# Edits to a Minibinder for an Oxalobacteraceae Response Regulator Receiver Domain

The target is a response regulator receiver domain-containing protein from Oxalobacteraceae.

Target sequence: MPTSSPRVLVVDDDCDVADFLTEALGLHGIQACCAYGGAEALQLVREFRPDALLLDLAMLNIDGFDVASAVRATGEVPYLVALSSCNAPATRARTLAAGFNAHLAKPASIDTIVSTLRSRPLPA

Starting binder, a minibinder of 87 residues: PSRRRRRRSYRRLRRILRRMVRRFPRWRALGGPRSPEVRFEPASFLMVYNYILEQGIDPYEDPEISEEEIEELREGIEEILEEAAAQ

Co-folded model of the target and the binder:
């Protein structure tokens, strides 16, 4: 039974949002921890080794696109879910080009976020 | 037309939200190192607020939430929804 919950790193520089999303995922049976910005996220990717990132795009300094680029440059392939307040087609195209596997527009429901994380393809 | 609120009113909405989640013991573990001050994002607030309501937490029926806090929450949500509709 490969039913172990994904290990998810929630990344948002609004610490209240990051904390809340982490707890909400836990209530749905998903192991999660959080990073309060891009720099911390890059550090925790190495230490926590997440299966997926739920990654806010609009962060100060090191933004979500910077994090995605850095993660992919290491050769690691965690599932990258962008979480953005912008749903414009150009933004969606940019997230796909940057290597994100999914794009969710805020205010996304927790059920939608959970469904997206659980729909990730399992490794071969 | 909508009336805009200062950034200060959004800080009060955030405090009310934190009090709502603290009633649940599992959620009391929230709080890492404080991030640098970031801009308030209404869509993020709505995402969190909507989930809290879906969990059956109703601030309007909680005797520990003051009438002033209820009114501030109502006004803040109205402003956020009006801003979202204007986009």
């Amino acid at each position: 039974m490969p039913t172990s919950s994904p290990r998810v790193l929630v990344v948002d520089d609004d610490c209240d949002v990051a904390d809340f999303l982490t707890e909400a995922l836990g209530l749905h049976g998903i192991q999660a921890c959080c990073a309060y910005g891009g720099a911390e996220a890059l550090q925790l990717v190495r230490e926590f080794r997440p299966d997926a990132l739920l990654l806010d795009l609009a962060m100060l300094n090191i933004d979500g696109f910077d994090v995605a680029s850095a993660v992919r440059a290491t050769g690691e392939v965690p599932y990258l879910v962008a979480l953005s307040s912008c749903n414009a087609p150009a933004t969606r195209a940019r997230t796909l080009a940057a290597g994100f596997n999914a794009h969710l527009a805020k205010p996304a429901s927790i059920d939608t976020i959970v469904s997206t994380l659980r729909s990730r393809p399992l490794p071969a | 037309p909508s009336r805009r609120r200062r950034r200060r009113s959004y800080r009060r909405l955030r405090r009310i939200l934190r009090r709502m989640v603290r009633r649940f013991p599992r959620w009391r573990a929230l709080g890492g190192p404080r991030s640098p001050e970031v801009r308030f994002e209404p869509a993020s607030f709505l995402m969190v607020y909507n989930y809290i309501l879906e969990q059956g937490i109703d601030p309007y029926e909680d005797p520990e939430i003051s009438e002033e806090e209820i009114e501030e929450l109502r006004e803040g949500i109205e402003e956020i929804l009006e801003e979202a509709a204007a986009q």

Every structure and every binding outcome described here is computed, and none has been measured in an experiment.

## Val38→Met / Ala43→Pro

Val38 lies in the binder's loop between helices 1 and 2, and Ala43 opens helix 2. The variant carrying Val38→Met / Ala43→Pro is predicted to be a far poorer binder than the running best, here the starting design, and is dropped. Val38 packs against the target's Asp13 and Asp14, and Ala43 against its Ser85 and Lys106. With both swaps the model no longer places the binder with confidence. Proline restricts the backbone, which may disturb the start of helix 2, but the pair cannot be separated.

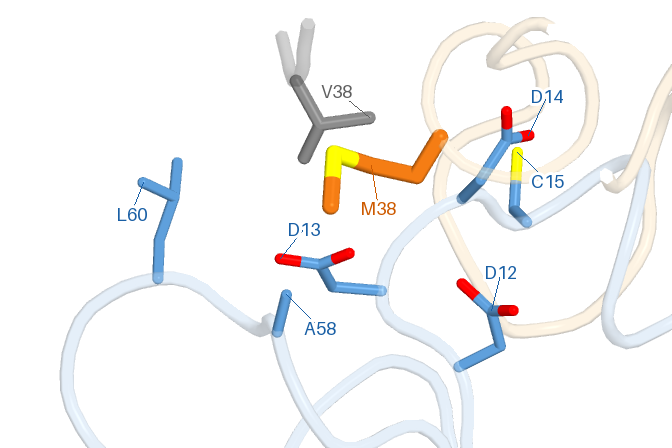
Val38→Met, laid onto the earlier design's pose, near target residues Asp13 and Asp14; the old side chain is gray, the new one orange and the target's residues blue. Here and below, any dashes link polar atoms that lie close in one sampled model; the description keeps to bonds found in a majority of the models.

## Pro33→Tyr / Met47→Val

Pro33 is in the same loop, and Met47 is in helix 2. Applied to the running best, Pro33→Tyr / Met47→Val strongly disfavors binding in the model, so neither swap is kept. Pro33 rests on the target's Tyr36, while Met47 reaches Leu21, Leu83, Lys106 and Pro107. The variant has no reliable predicted placement. Valine is shorter than methionine and may fill this largely nonpolar site less well, though the tyrosine could also be at fault.

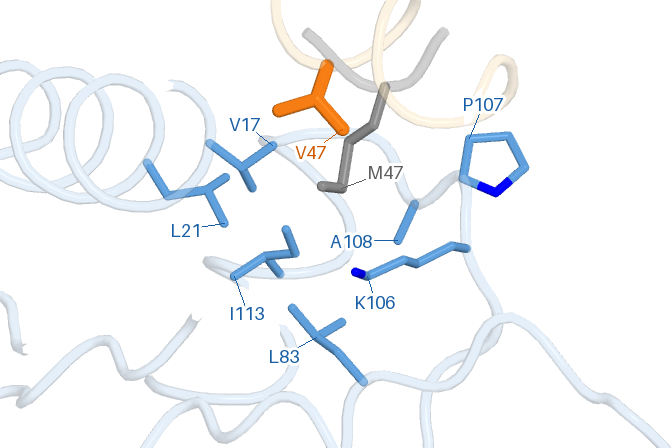
Met47→Val beside target residues Leu21, Leu83, Lys106 and Pro107.

## Arg39→Met / Ser44→Met

Arg39 is a loop residue, and Ser44 sits in the first turn of helix 2. The interface with the target after Arg39→Met / Ser44→Met is plausibly less stable by the model's estimate, and the running best stands. Arg39 only grazes the target's Ala58. Ser44 packs on Val17 and hydrogen-bonds to Lys106. The new contacts cannot be read with confidence. Methionine is much bulkier than serine and may crowd this spot, but the loss of Arg39's charge is not ruled out.

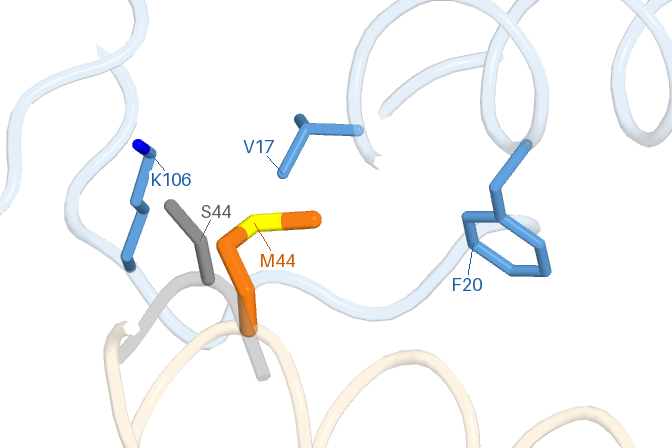
Ser44→Met with target residues Val17, Phe20 and Lys106.

## Arg18→Met / Pro33→Glu

Arg18 belongs to helix 1 and Pro33 to the loop. In the model, the Arg18→Met / Pro33→Glu variant engages the target about as strongly as the running best does, and the swaps are not carried forward. Arg18 forms a salt bridge with the target's Asp16; Met18 gives that up but packs on both Asp16 and Phe20. Glu33 loses the contact with Tyr36. Elsewhere, Gly31's backbone hydrogen bond to Asp19 and Met47's packing on Leu83 disappear. The new nonpolar contact with Phe20 may help offset these losses.

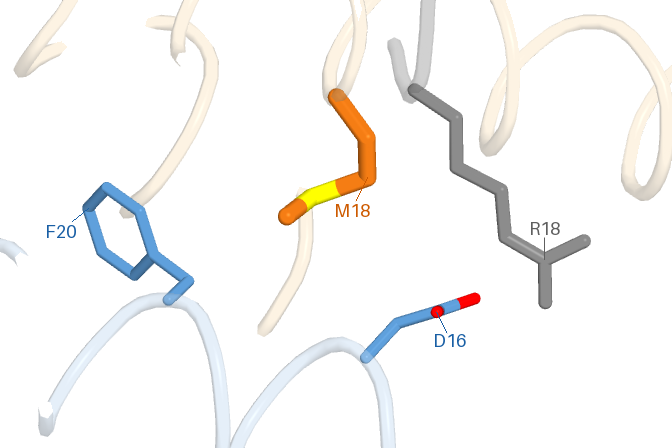
Arg18→Met beside target residues Asp16 and Phe20.

## Glu37→Met / Tyr51→Arg

Glu37 is in the loop, and Tyr51 is farther along helix 2. Following Glu37→Met / Tyr51→Arg, the target is predicted to be bound far worse than by the running best, which remains unchanged. Glu37 has only a slight contact with the target's Leu60. Tyr51 packs on Phe20, Ala24 and Ile110 and hydrogen-bonds to His28. No trustworthy pose replaces that arrangement. A charged arginine is probably ill suited to such nonpolar surroundings, although the partner swap leaves some doubt.

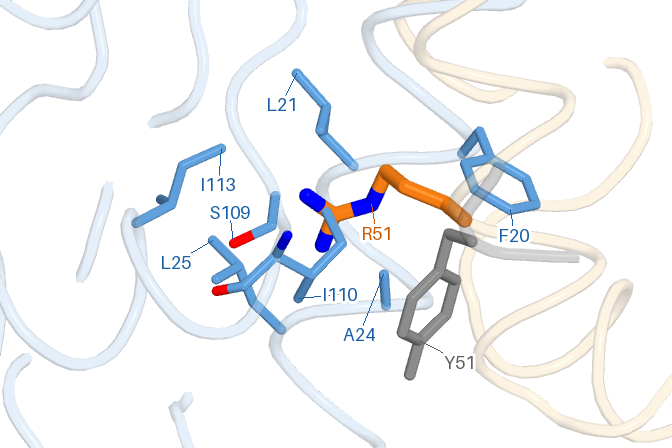
Tyr51→Arg, laid onto the earlier design's pose, near target residues Phe20, Ala24 and Ile110.

## Arg34→Asn / Glu41→Asp

Both residues are in the loop. In silico, the Arg34→Asn / Glu41→Asp variant's affinity improves over the running best, and both swaps are carried forward. Arg34 has no steady contact, whereas Asn34 packs on the target's Asp14 and Cys15, hydrogen-bonds to Asp14, and bonds through its side chain to the backbone of Cys15. Asp41 retains Glu41's hydrogen bond to Ser85 and salt bridge with Lys106, without the earlier closeness to the like-charged Asp56. Relief of that repulsion may contribute, but the two swaps' shares are unknown.

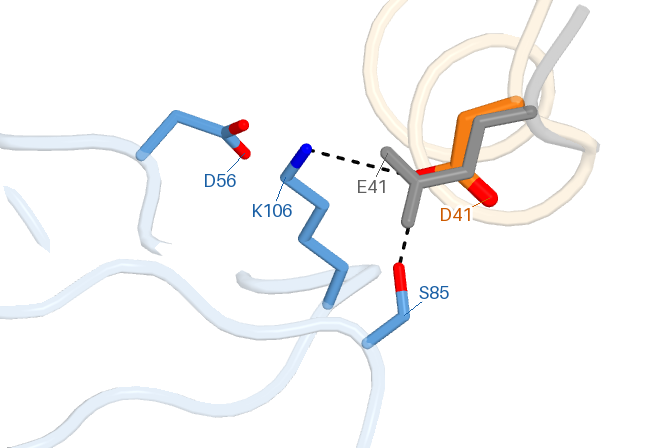
Glu41→Asp with target residues Asp56, Ser85 and Lys106.

## Ala29→Asn / Val38→Lys

Ala29 is near the end of helix 1, and Val38 is in the loop. Ala29→Asn / Val38→Lys in the binder is likely on par with the running best, according to the prediction, and is not adopted. Asn29 makes only marginal contact with the target's Asp16 and Asp19. Lys38 is far busier: it forms salt bridges with Asp12, Asp13 and Asp56 and hydrogen-bonds to the backbone of Ala58. Arg26 and Leu30 also gain packing. Yet Gly31's backbone bond to Asp19 and both of Asn34's hydrogen bonds vanish, so the gains may simply be cancelled.

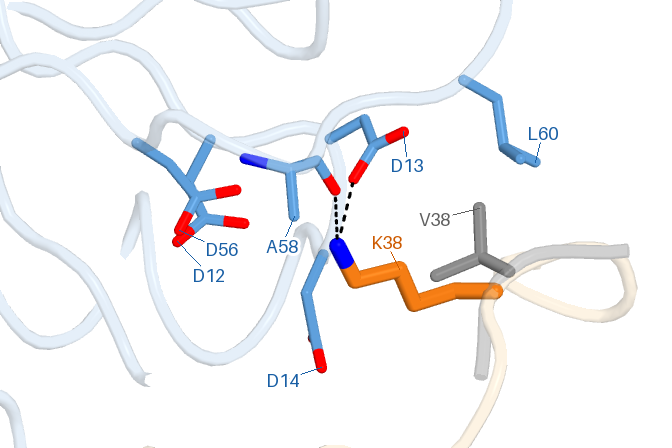
Val38→Lys among target residues Asp12, Asp13, Asp14 and Asp56.

## Ala29→His / Met47→Gln

These swaps again fall in helix 1 and helix 2. Applied to the running best, Ala29→His / Met47→Gln is predicted to disfavor binding by a wide margin, and it is set aside. Ala29 has little to lose, with just a light touch on the target's Asp19. Met47 packs on Leu21, Leu83 and Pro107. The variant's own contacts are too uncertain to describe. Glutamine is polar and probably a poor match for that nonpolar trio, though His29 may share the blame.

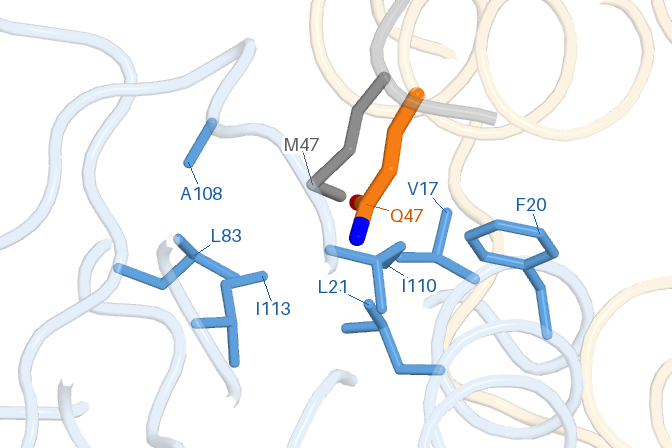
Met47→Gln, laid onto the earlier design's pose, near target residues Leu21, Leu83 and Ala108.

## Ala43→Glu / Tyr51→Asp

Both residues are in helix 2, at its start and about two turns on. The interface with the target after Ala43→Glu / Tyr51→Asp is plausibly far less stable in the model, and the running best is kept. Ala43 packs on the target's Lys106; Tyr51 packs on Phe20, Ala24 and Ile110 and hydrogen-bonds to His28. The model cannot settle the variant's pose. Aspartate is small and charged, so it probably cannot replace tyrosine's aromatic packing, but Glu43's effect is not isolated.

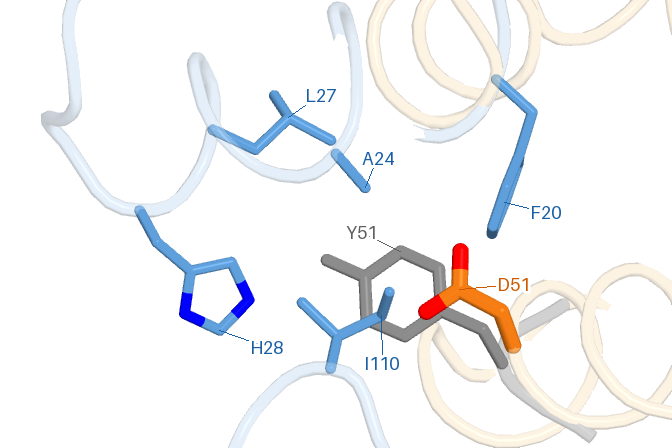
Tyr51→Asp, laid onto the earlier design's pose, near target residues Phe20, Ala24, His28 and Ile110.

## Arg5→Glu / Glu37→Ile

Arg5 is near the start of helix 1, and Glu37 is in the loop. The Arg5→Glu / Glu37→Ile variant engages the target far more strongly than the running best does, as modelled, and both swaps are carried forward. Neither new side chain has a steady contact with the target; Glu37 had only a faint one with Leu60. Instead, the whole pose shifts. Ser9 now hydrogen-bonds to the target's Glu23 and packs on Glu23 and Leu27, while Arg14 loses its salt bridges with Asp14 and Asp16. These contacts do not explain so large a predicted gain.

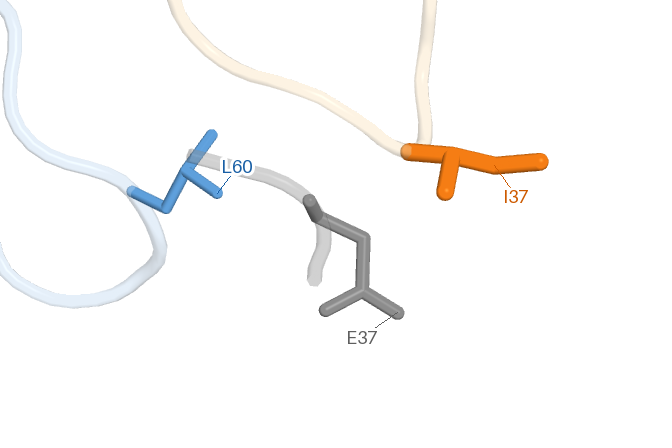
Glu37→Ile near target residue Leu60.

## Leu13→Asp / Tyr51→Trp

Leu13 is in helix 1, and Tyr51 is in helix 2. Following Leu13→Asp / Tyr51→Trp, the target is expected to be bound worse than by the running best, so the swaps are discarded. Leu13 packs on the target's Phe20 and Glu23; Asp13 keeps only Phe20. Trp51 still packs on Phe20, His28 and Ile110, but loses Ala24, Leu27 and the hydrogen bond to His28. Ser9's bond to Glu23 and Arg19's salt bridge with Asp19 also go. Asp13 brings a negative charge near acidic Glu23, a plausible though unisolated cause.

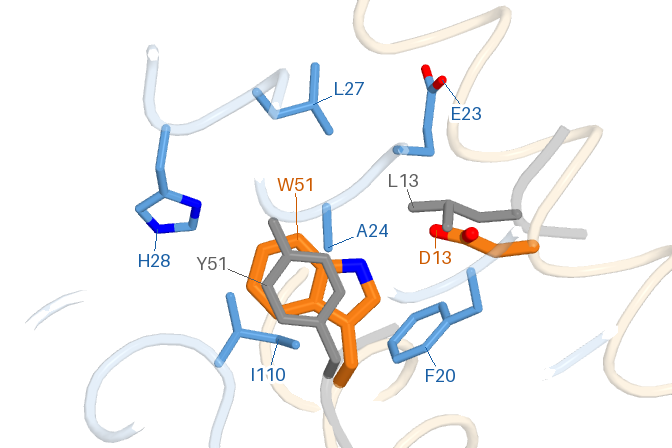
Leu13→Asp / Tyr51→Trp with target residues Phe20, Glu23, His28 and Ile110.

## Asp41→Glu / Tyr51→Phe

Here the loop's Asp41 and helix 2's Tyr51 change together. In silico, the Asp41→Glu / Tyr51→Phe variant's affinity is on par with the running best, which is retained. Glu41 keeps the hydrogen bond to the target's Ser85 and adds a salt bridge with Lys106, but again comes close to Asp56. Phe51 gives up the hydrogen bond to His28 while still packing on Phe20, Ala24, Leu27 and Ile110. That preserved aromatic packing may be why losing the hydroxyl costs little.

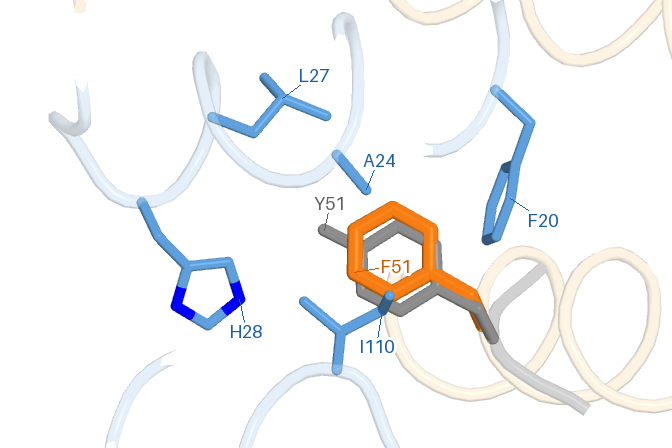
Tyr51→Phe with target residues Phe20, Ala24, Leu27, His28 and Ile110.

## Ser9→Arg / Arg19→Glu

Both positions are in helix 1. Ser9→Arg / Arg19→Glu in the binder is likely on par with the running best, by prediction, and is not taken up. Arg9 exchanges Ser9's hydrogen bond for a salt bridge with the target's Glu23 and packs on Gly26 and Leu27. Glu19 loses Arg19's salt bridges with Asp16 and Asp19, leaving little contact. Arg6 and Tyr10 gain packing on Leu27. The new charge pair at Glu23 may compensate for those lost at the aspartates.

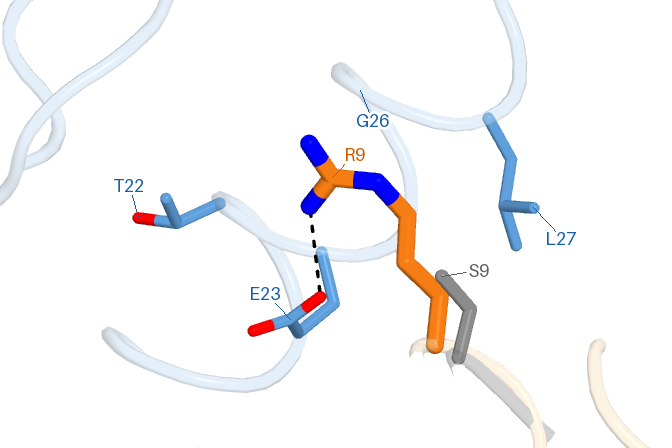
Ser9→Arg beside target residues Glu23, Gly26 and Leu27.

## Arg23→Gln / Ala43→Leu

Arg23 is in helix 1, and Ala43 begins helix 2. Applied to the running best, Arg23→Gln / Ala43→Leu is predicted to be binding-neutral, and the running best carries on unchanged. Arg23 forms salt bridges with the target's Asp14 and Asp16; uncharged Gln23 makes no steady contact. Leu43 packs on Ser85 as well as Lys106, and Met47 gains Ala108. This added packing may balance the lost charge pairing.

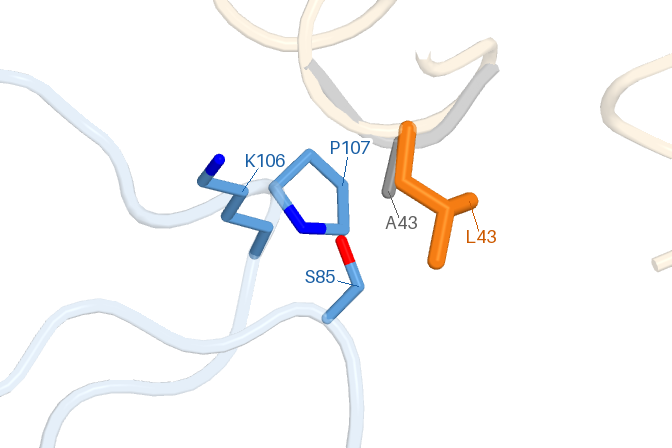
Ala43→Leu with target residues Ser85, Lys106 and Pro107.

## Arg39→His / Met47→Phe

Arg39 is in the loop, and Met47 is in helix 2. The interface with the target after Arg39→His / Met47→Phe is plausibly less stable, the model suggests, and the swaps are rejected. His39 loses a slight touch on the target's Leu60. Phe47 keeps Met47's packing on Phe20, Leu21, Leu83 and Pro107 and adds Lys106, Ala108 and Ile113. More contacts thus accompany a poorer prediction, and nothing in them explains it.

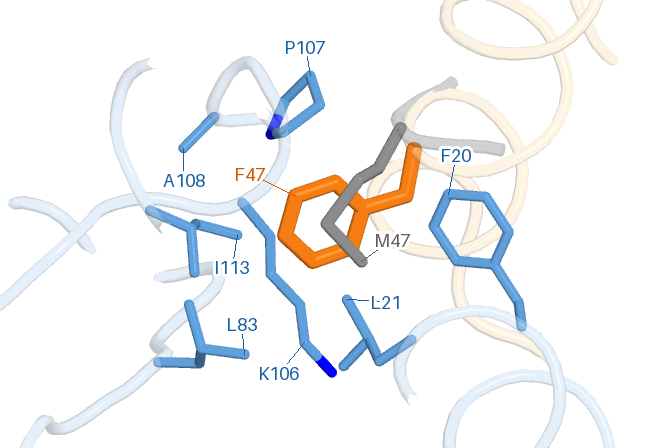
Met47→Phe among target residues Phe20, Leu21, Leu83, Pro107 and Ile113.

## Arg19→Leu / Ser44→Ala

Arg19 is in helix 1, and Ser44 is in helix 2. The Arg19→Leu / Ser44→Ala variant is modelled as engaging the target as strongly as the running best does, and it is not carried forward. Leu19 loses the salt bridges with the target's Asp16 and Asp19. Ala44 loses the hydrogen bond to Lys106 and merely brushes Val17 and Lys106. Other arginines, such as Arg23, can still pair with the acidic patch, which may soften the loss.

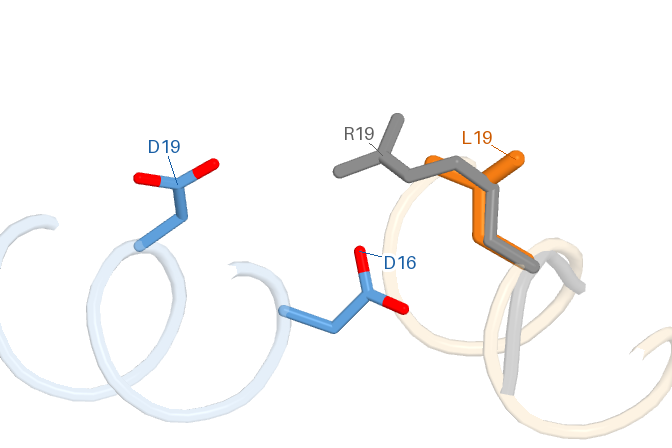
Arg19→Leu near target residues Asp16 and Asp19.

## The Final Design

The best design overall is the one reached with Arg5→Glu / Glu37→Ile, which also carries Arg34→Asn / Glu41→Asp. It is predicted to bind far better than the starting design.

Final binder sequence: PSRRERRRSYRRLRRILRRMVRRFPRWRALGGPNSPIVRFDPASFLMVYNYILEQGIDPYEDPEISEEEIEELREGIEEILEEAAAQ

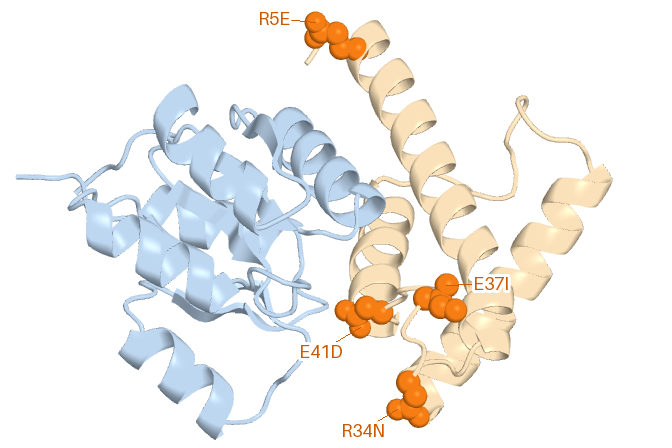
The whole final complex, with the target pale blue, the binder pale orange, and the side chains that differ from the start shown as orange spheres.

## What This Target Wants from a Binder

The predictions favor a nonpolar core flanked by charge pairs. At position 51, an aromatic side chain suits the target's Phe20, Ala24, Leu27 and Ile110: tyrosine serves well and phenylalanine appears tolerated, whereas arginine and aspartate appear only in much poorer variants. Tryptophan's poorer result is clouded by Leu13→Asp. At position 47, methionine is the safest choice beside Leu21, Leu83 and Pro107; valine, glutamine and phenylalanine all accompany losses, though never alone. Leucine at 13 suits Phe20, and an acidic residue there is best avoided near Glu23.

Helix 1 benefits from basic residues facing Asp14, Asp16 and Asp19, but no single arginine among 18, 19 and 23 seems essential. Position 9 can meet Glu23 with serine or arginine. At 41, an acidic side chain suits Ser85 and Lys106, with aspartate avoiding the crowding of Asp56 seen with glutamate. Position 44 accepts serine or alanine, while methionine is doubtful. Position 43 accepts alanine or leucine; proline and glutamate are risky, but unproven as culprits.

The reasons for the gains remain less certain. Asn34 arrived with Asp41, and Glu5 with Ile37, so neither pair's benefit can be assigned to one residue. The last pair also shows that a predicted improvement can come with a shifted pose rather than with new contacts at the edited positions.